User: How can an antibody cover a surface where greasy side chains lie among charged ones, without burying a charge that has no partner? That is the problem at this site on the uncharacterized protein aq_668 from Aquifex aeolicus.

Target: MSSVKFLQNLKRINEEDLRNLMEKGETFVLYVRSERLYDKVKEIFDVDVVFPELAKSFEGIPFYWGDADELKELNVIPPSVLIFKEGKPVEFLQGIKTWAEYTRKLKESLLC

Starting Fv: VH: EVTLKESGPALVKPTQTLTLTCTFSGFSRFLFIMILGWIRQPPGKALEWLANIYWYIPESYNPSLKNRLTISKDTSKNQVVLTMTNMDPVDTATYYCARLAFLGDTVWGQGTMVTVSS VL: DIQMTQSPSSLSASVGDRVTITCLASEDIRGFLAWYQQKPGKAPKLLIYAADELSSGVPSRFSGSGSGTDYTLTISSLQPEDFATYYCQQALVENFTFGGGTKVEIK

Backbone model:
Amino acid sequence: MSSVKFLQNLKRINEEDLRNLMEKGETFVLYVRSERLYDKVKEIFDVDVVFPELAKSFEGIPFYWGDADELKELNVIPPSVLIFKEGKPVEFLQGIKTWAEYTRKLKESLLC
Amino acid sequence: EVTLKESGPALVKPTQTLTLTCTFSGFSRFLFIMILGWIRQPPGKALEWLANIYWYIPESYNPSLKNRLTISKDTSKNQVVLTMTNMDPVDTATYYCARLAFLGDTVWGQGTMVTVSS
Amino acid sequence: DIQMTQSPSSLSASVGDRVTITCLASEDIRGFLAWYQQKPGKAPKLLIYAADELSSGVPSRFSGSGSGTDYTLTISSLQPEDFATYYCQQALVENFTFGGGTKVEIK
């Protein structure tokens, strides 16, 4: 069974949702995963588990997730965590990272 | 629909600097996250990656050529520009601009032949 | 840098033959491998991405397999239009690198 269930309390977005967020100049974090590649890319499980915990640690900033097949124009390797500031992507974190690296990048990108 | 077209000189003399332009269209201006790359192919030889450009993170270059390459973008003109210094006859190749993909949906220009000759 | 070693460099086969092309990566690329077909005078065309996913419009006689460092492109029943050069490409890191190519010639 896929670990996508760990994301059940976070809003899933598609490409239209992402375009709207960017057009409005929103600041948010987006996790891109792939259900289709889940069994081939073992790091997806790791980020499925970590991403909700990051969301709990950075209240006040929206955390969304989506499937790469519904976000094709992003053209990123799943799993990836992207940080958007004022509607623009400012950071691409490909693969599983340490807790320290995730939190450092989030602080550097969003809290300055 | 994404389209790419290469333009630049067909003939360059040794030691000169090559400037190639890739003009792109068909991208949403609100979702402008893409990897554009330059790849070359000498006649009868293999494909060789040169450089990638991203809109919001640093560019990457083929390590064996990085001292000779510069890639830049001009969003107002929908263009990506590759500059390669100190051209040599071994650099004679077809040069392609491409939108490379990790999950499919690749797009290639038709290529432009560049000859380096006295 | 991840280097891609492709074999054989060329082969000859008859229509209807099963053709196998191998690509070896210098490090684990976790299945992020693409296969391209290139005919003379044309830009490369994507056949396979993510090691075994068939690109849209590509005939089902093409298939990909492999994991880790070892990958294979298979043409199950070679057709006259499959005369071309085939390239593998790693798509794990931003420094996209290509194999040396395999020229497939029809006997």

Reply: The starting design sets hydrophobic side chains against target Leu74, Ile77 and Pro78, while VL forms salt bridges with target Arg36, Lys40 and Glu43. All structures and outcomes here come from comparing computed models, not from measurement. Numbering runs sequentially along each chain; binder residues carry VH or VL, and the rest are the target's.

User: What do VH Phe30Ser and VH Ala101Ser do?

Reply: This mutant ranks lower than the start. VH Phe30 originally rests against Glu23, and VH Ala101 grazes Asn75. The mutant cannot be placed reliably on the target, so its contacts offer no explanation.

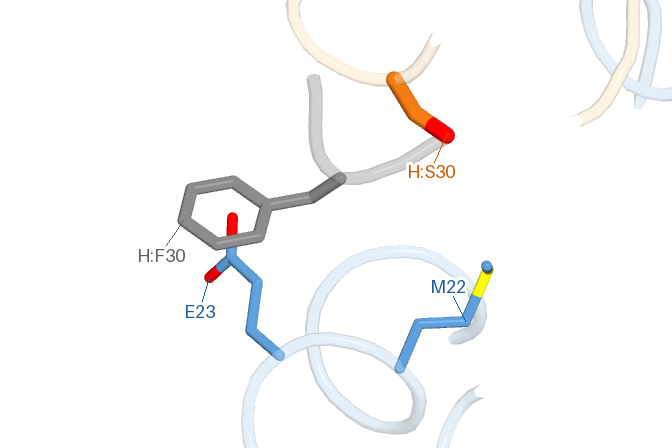
VH Phe30Ser is shown near Met22 and Glu23, with the old side chain gray, the new one orange and target residues blue. Dashes in these pictures mark polar contacts in a single prediction; a bond that most other predictions lack is treated as absent in the text.

User: What about VL Phe32Met with VL Leu92Tyr?

Reply: The ranking hardly moves, so the start remains the running best. VL Met32 only brushes Val41 and Ile77, which the ring covers, and VL Tyr92 just reaches Ile77 and Gln94. Elsewhere, hydrogen bonds are both gained and lost.

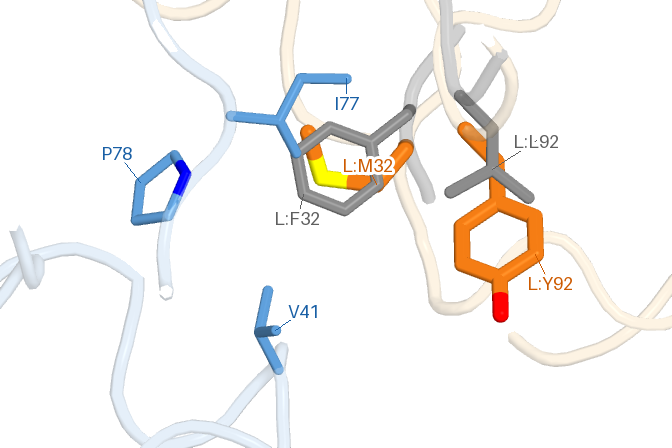
VL Phe32Met and Leu92Tyr appear with target Val41, Ile77 and Pro78.

User: And VH Tyr56Phe with VL Asp52Trp?

Reply: They come out level with the start. VH Phe56 extends its contact from Pro89 through Phe92, while VL Trp52 swaps a salt bridge with Lys40 for packing. Added surface may offset the lost charge pair.

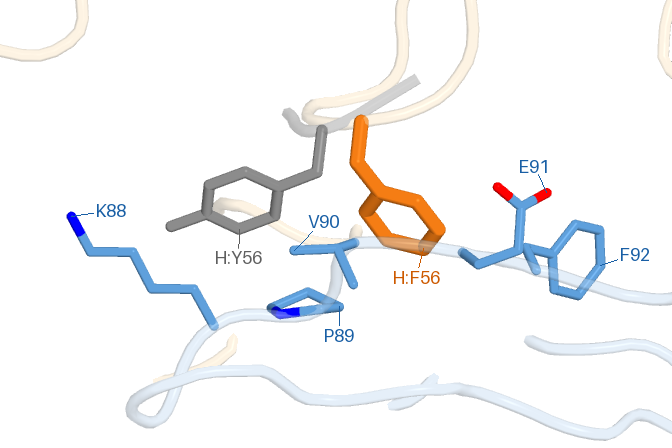
VH Tyr56Phe is shown beside target Lys88 through Phe92.

User: How do VH Ser28Asn and VH Ile33Tyr fare?

Reply: This pair ranks about the same as the start. VH Tyr33 gives up Phe84 but adds Val76, Leu82 and Phe92, and VH Asn28 merely skims Glu73. VH Leu103 loses Pro78, possibly cancelling any benefit.

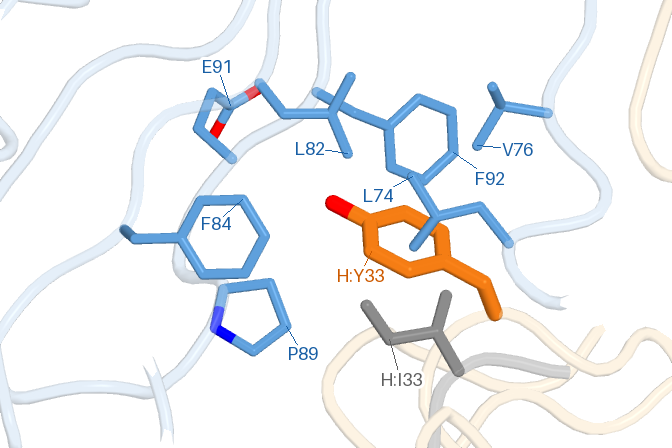
VH Ile33Tyr appears among target Leu74, Val76, Leu82, Phe84, Pro89 and Phe92.

User: What happens with VH Ala101Asn and VH Leu103Thr?

Reply: The mutant is neither ahead nor behind. VH Asn101 sits more closely against Asn75, but the shorter, polar VH Thr103 loses the leucine's contact with Pro78. It looks like an even trade.

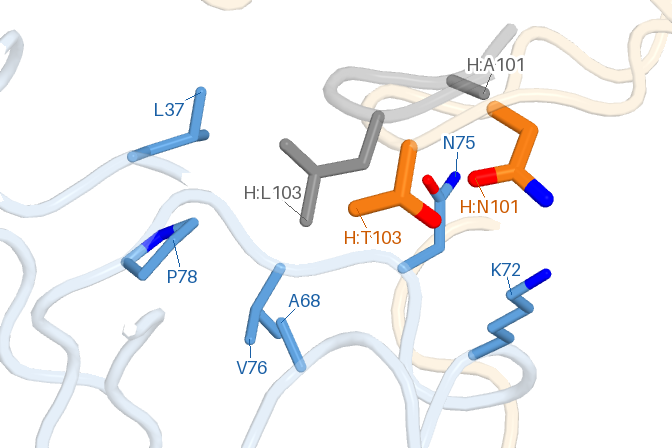
VH Ala101Asn and Leu103Thr are drawn with target Ala68, Asn75 and Pro78.

User: What about VH Phe32Tyr with VL Gly31Val?

Reply: This mutant ranks far higher and becomes the running best. VL Val31 lies against Lys40, where glycine makes no lasting contact, and the VL Leu92 backbone gains a hydrogen bond to Gln94. Valine plausibly suits the hydrocarbon stretch of the lysine. VH position 32 has no stable contact either way, but an indirect contribution cannot be excluded.

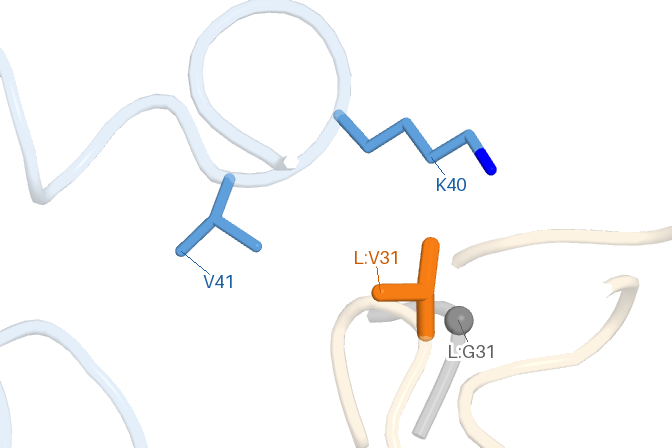
VL Gly31Val is shown with target Lys40 and Val41.

User: On that background, what does VH Phe102Pro do?

Reply: It comes out ahead in the prediction and is carried forward. VH Pro102 keeps the contact with Ile77 but gives up packing against Asn75 and Val76, and a backbone hydrogen bond to Asn75. These losses do not explain the gain; proline may hold the loop in a suitable shape.

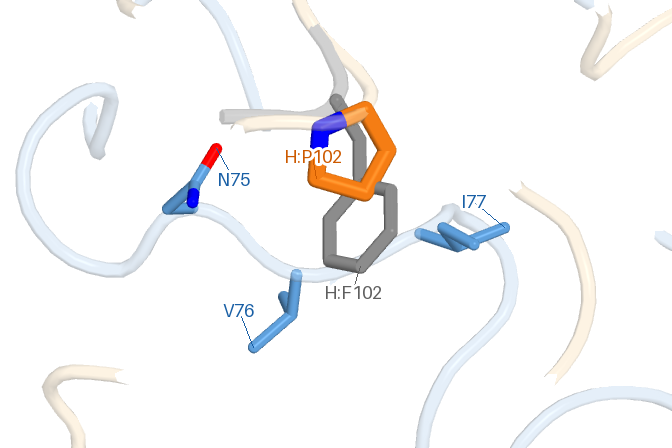
VH Phe102Pro appears beside target Asn75, Val76 and Ile77.

User: And VH Trp55Phe with VH Ala101Asn?

Reply: They rank worse than the running best. VH Asn101 gains a hydrogen bond to Asn75, and neither ring at VH position 55 engages the target steadily. The cost may lie elsewhere, as VH Ile57 leaves Phe92 and VL Glu53 loses a salt bridge to Lys40.

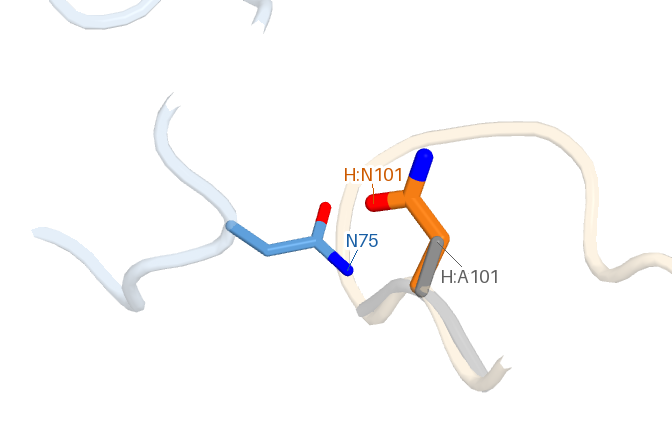
VH Ala101Asn is drawn with target Asn75.

User: How about VH Ala101Leu with VL Phe32Ile?

Reply: The rank is essentially unchanged. VH Leu101 presses against Asn75, while VL Ile32 keeps Ile77 but loses Val41. The pose shifts, with VH Leu31 taking over Glu15 and Leu18 from VH Phe30.

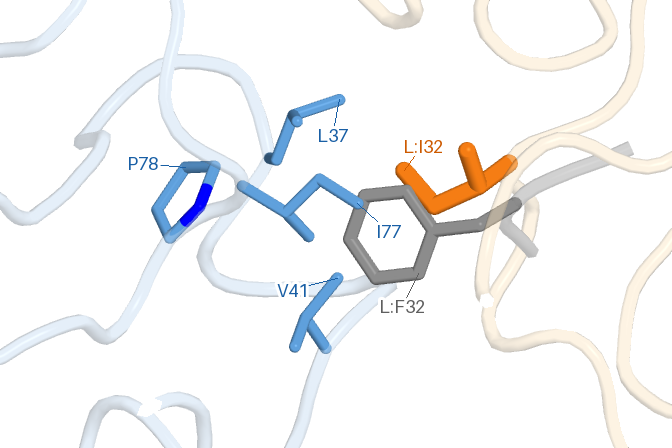
VL Phe32Ile is shown with target Leu37, Val41, Ile77 and Pro78.

User: What does VH Leu100Ile do alone?

Reply: It ties with the running best. A faint contact with Asn75 becomes a backbone hydrogen bond, but other links disappear, including the one from VL Leu92 to Gln94.

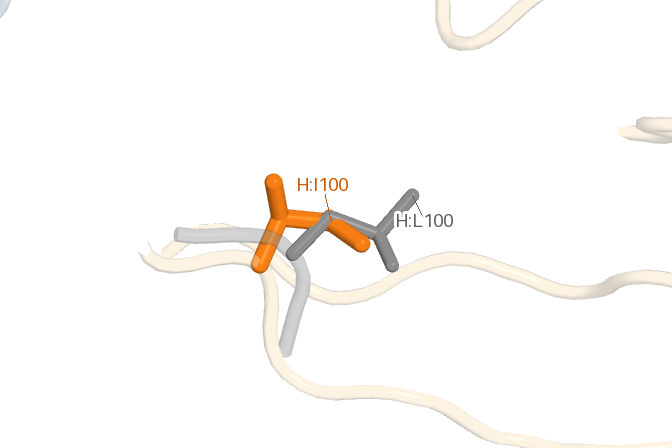
VH Leu100Ile is shown with no target residue near enough to draw.

User: And VH Arg29Leu with VH Phe30Ser?

Reply: The prediction puts them about level. VH Ser30 gives up the ring's packing against Glu15, Leu18, Met22 and Glu73. VH Leu29 may compensate, since it meets Arg19 and Glu73 and hydrogen-bonds to the latter through its backbone.

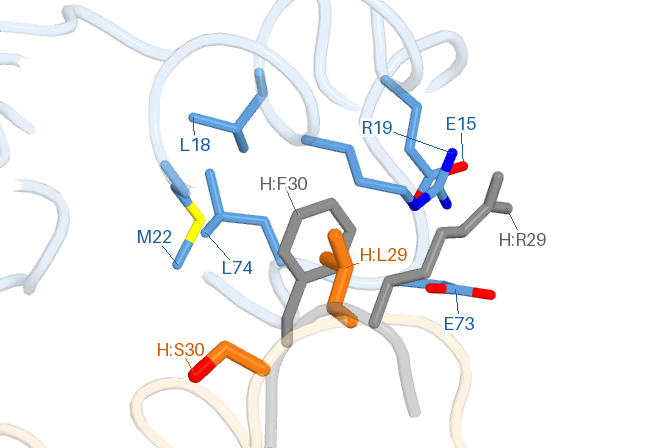
VH Arg29Leu and Phe30Ser appear with target Glu15, Leu18, Arg19, Met22 and Glu73.

User: What about VH Leu100Ser?

Reply: It makes little difference to the rank. Like isoleucine, serine forms a backbone hydrogen bond to Asn75. That such different residues fare alike suggests this side chain matters little.

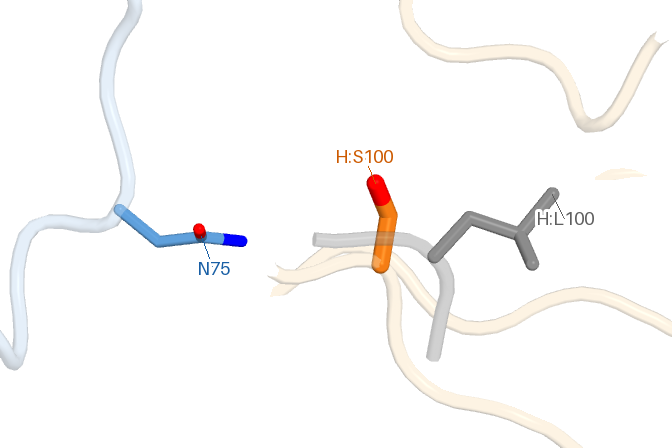
VH Leu100Ser is drawn beside target Asn75.

User: How does VL Ala50Gln fare?

Reply: It falls behind the running best. Alanine lightly touches Leu37 and Lys40, whereas glutamine hydrogen-bonds to Arg36. VL Glu53 loses its bridge to Lys40 and VH Ile57 leaves Phe92, but both losses also occur in level mutants. The longer polar side chain may simply fit this spot poorly.

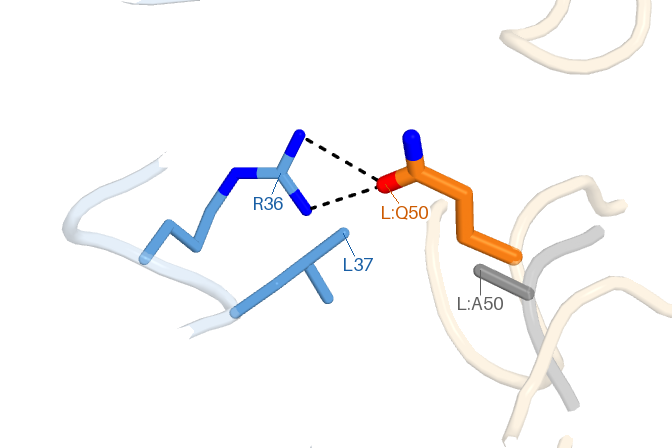
VL Ala50Gln appears with target Arg36 and Leu37.

User: What happens with VH Arg99Tyr and VL Val31Ile?

Reply: The mutant ranks lower. VH Tyr99 gains a hydrogen bond to Asn75, and VL Ile31 spreads from Lys40 onto Leu37 and Val41, while VH contacts around Glu15 and Leu18 rearrange. The contacts give no clear cause, and neither replacement can be blamed alone.

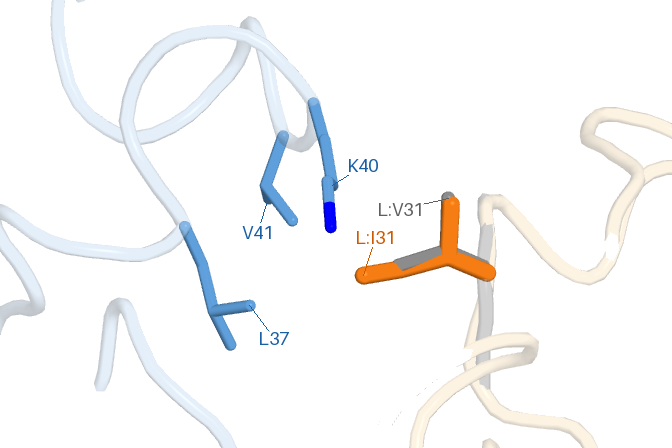
VL Val31Ile is shown with target Leu37, Lys40 and Val41.

User: What about VH Phe30Ser by itself?

Reply: It ranks alongside the running best. Packing against Glu15, Leu18, Met22 and Glu73 vanishes, while VH Trp55 picks up Leu74 and Leu82. The ring seems dispensable here, so the earlier drop may reflect VH Ala101Ser or the different background.

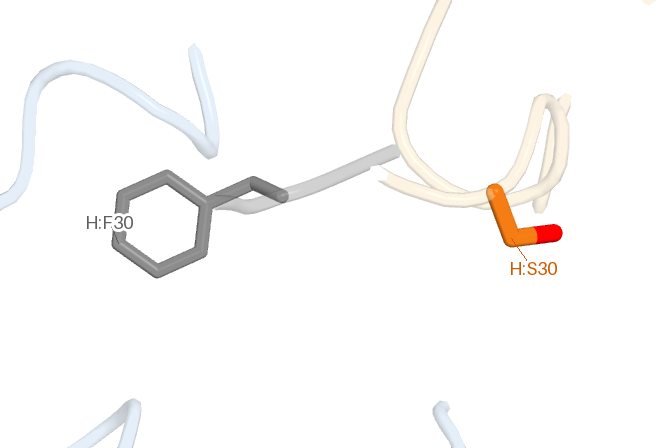
VH Phe30Ser is shown with the old binder overlaid on the new pose and no target residue close enough to draw.

User: And VL Arg30Asp with VL Phe32Ile?

Reply: This pair ranks far worse. The salt bridge to Glu43 gives way to two neighbouring negative charges, VL Ile32 loses Val41, and VL Val31 comes off Lys40. Because VL Phe32Ile is tolerated in an earlier pair, repulsion is the likelier cause, though it is not isolated.

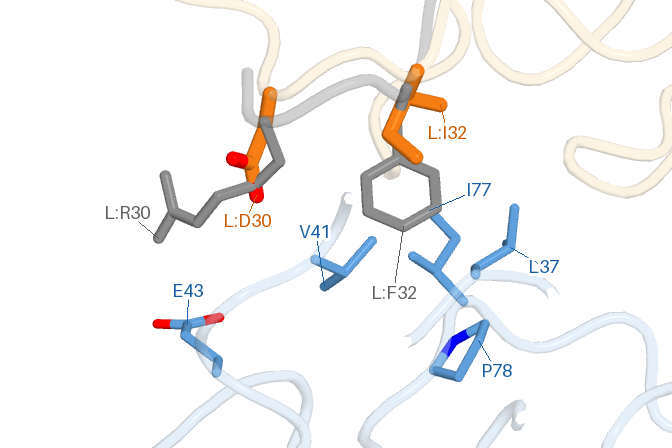
VL Arg30Asp and Phe32Ile appear with target Val41, Glu43 and Ile77.

User: How do VH Phe30Asn and VL Arg30His compare?

Reply: They hold roughly level with the running best. VH Asn30 rests against Arg19 instead of the ring's partners, and VL His30 loses the Glu43 bridge and only grazes Val41. Losing that bridge apparently costs less than putting an acid opposite Glu43.

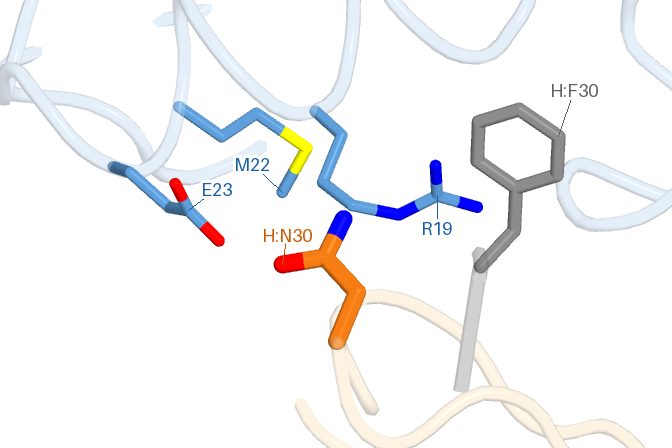
VH Phe30Asn is shown near target Arg19, Met22 and Glu23, with the old binder overlaid on the new pose.

User: What about VH Trp55Phe with VL Leu92Tyr?

Reply: The mutant ranks higher and becomes the running best. VL Tyr92 keeps the backbone hydrogen bond to Gln94 and adds packing against Ile77, while VL Phe32 gains Leu37 and Pro78. VH Phe55 makes no consistent contact. The two VL rings may work together, which would fit the lack of gain when VL Tyr92 accompanies VL Met32, but neither replacement appears alone.

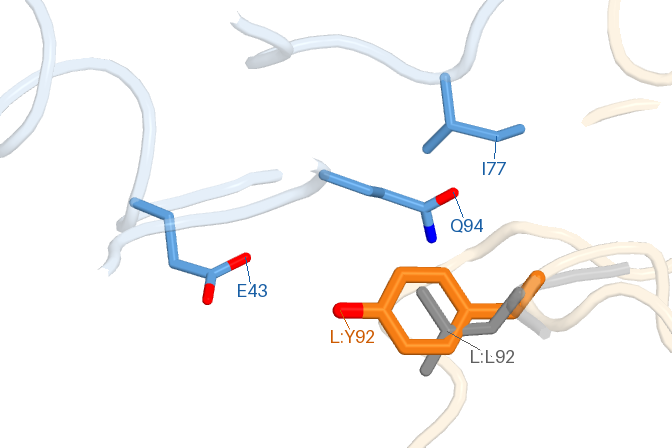
VL Leu92Tyr is drawn with target Glu43, Ile77 and Gln94.

User: And VH Arg29Asn with VH Leu103Phe?

Reply: They come out slightly behind and are not kept. VH Asn29 removes a positive charge near Arg19 and hydrogen-bonds to Glu23, and VH Phe103 reaches beyond Pro78 to Leu37 and Ala68. However, VL Tyr92 loses Ile77, which may outweigh those gains.

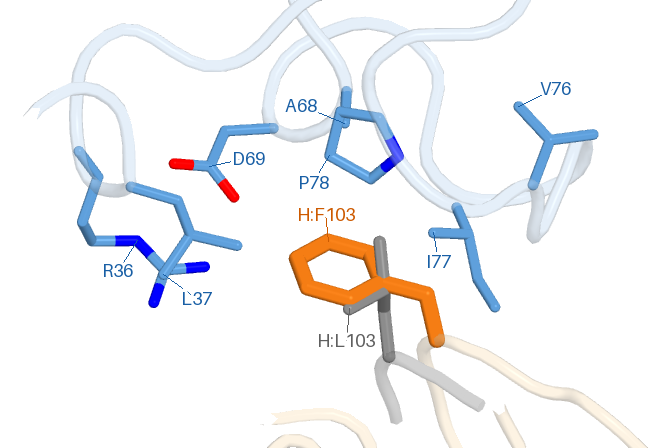
VH Leu103Phe appears with target Leu37, Ala68 and Pro78.

User: Which design is best overall?

Reply: It combines VH Phe32Tyr, Trp55Phe and Phe102Pro with VL Gly31Val and Leu92Tyr. It ranks far higher than the start, and its interface is predicted with confidence.

Sequence: VH: EVTLKESGPALVKPTQTLTLTCTFSGFSRFLYIMILGWIRQPPGKALEWLANIYFYIPESYNPSLKNRLTISKDTSKNQVVLTMTNMDPVDTATYYCARLAPLGDTVWGQGTMVTVSS VL: DIQMTQSPSSLSASVGDRVTITCLASEDIRVFLAWYQQKPGKAPKLLIYAADELSSGVPSRFSGSGSGTDYTLTISSLQPEDFATYYCQQAYVENFTFGGGTKVEIK

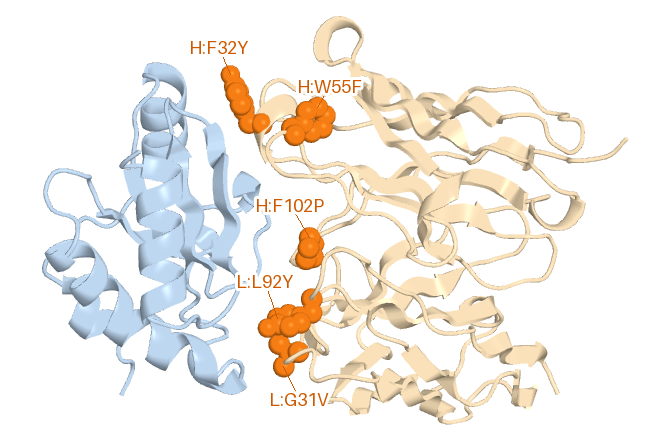
The whole complex shows the target in pale blue, the binder in pale orange and side chains that differ from the start as orange spheres.

User: So what does this target want from a binder?

Reply: The predictions favor hydrophobic cover for Leu37, Val41, Ile77 and Pro78, supplied by the rings of VL Phe32 and VL Tyr92 together with VH Pro102 and VH Leu103. They also favor a compact nonpolar residue at VL position 31 against Lys40, and a backbone hydrogen bond from VL position 92 to Gln94. Opposite charges line this patch: VL Arg30 meets Glu43, VL Asp52 meets Lys40 and VL Glu53 meets Arg36, although the first two bridges can be traded away. VH Ile33 covers Leu74, while VH positions 30 and 100 can accept small polar residues.

The predictions argue against an acid facing Glu43 and against glutamine in place of the small VL Ala50. Extra hydrogen bonds to Asn75 bring no predicted gain, and added bulk is best avoided where it disturbs the packing on Ile77.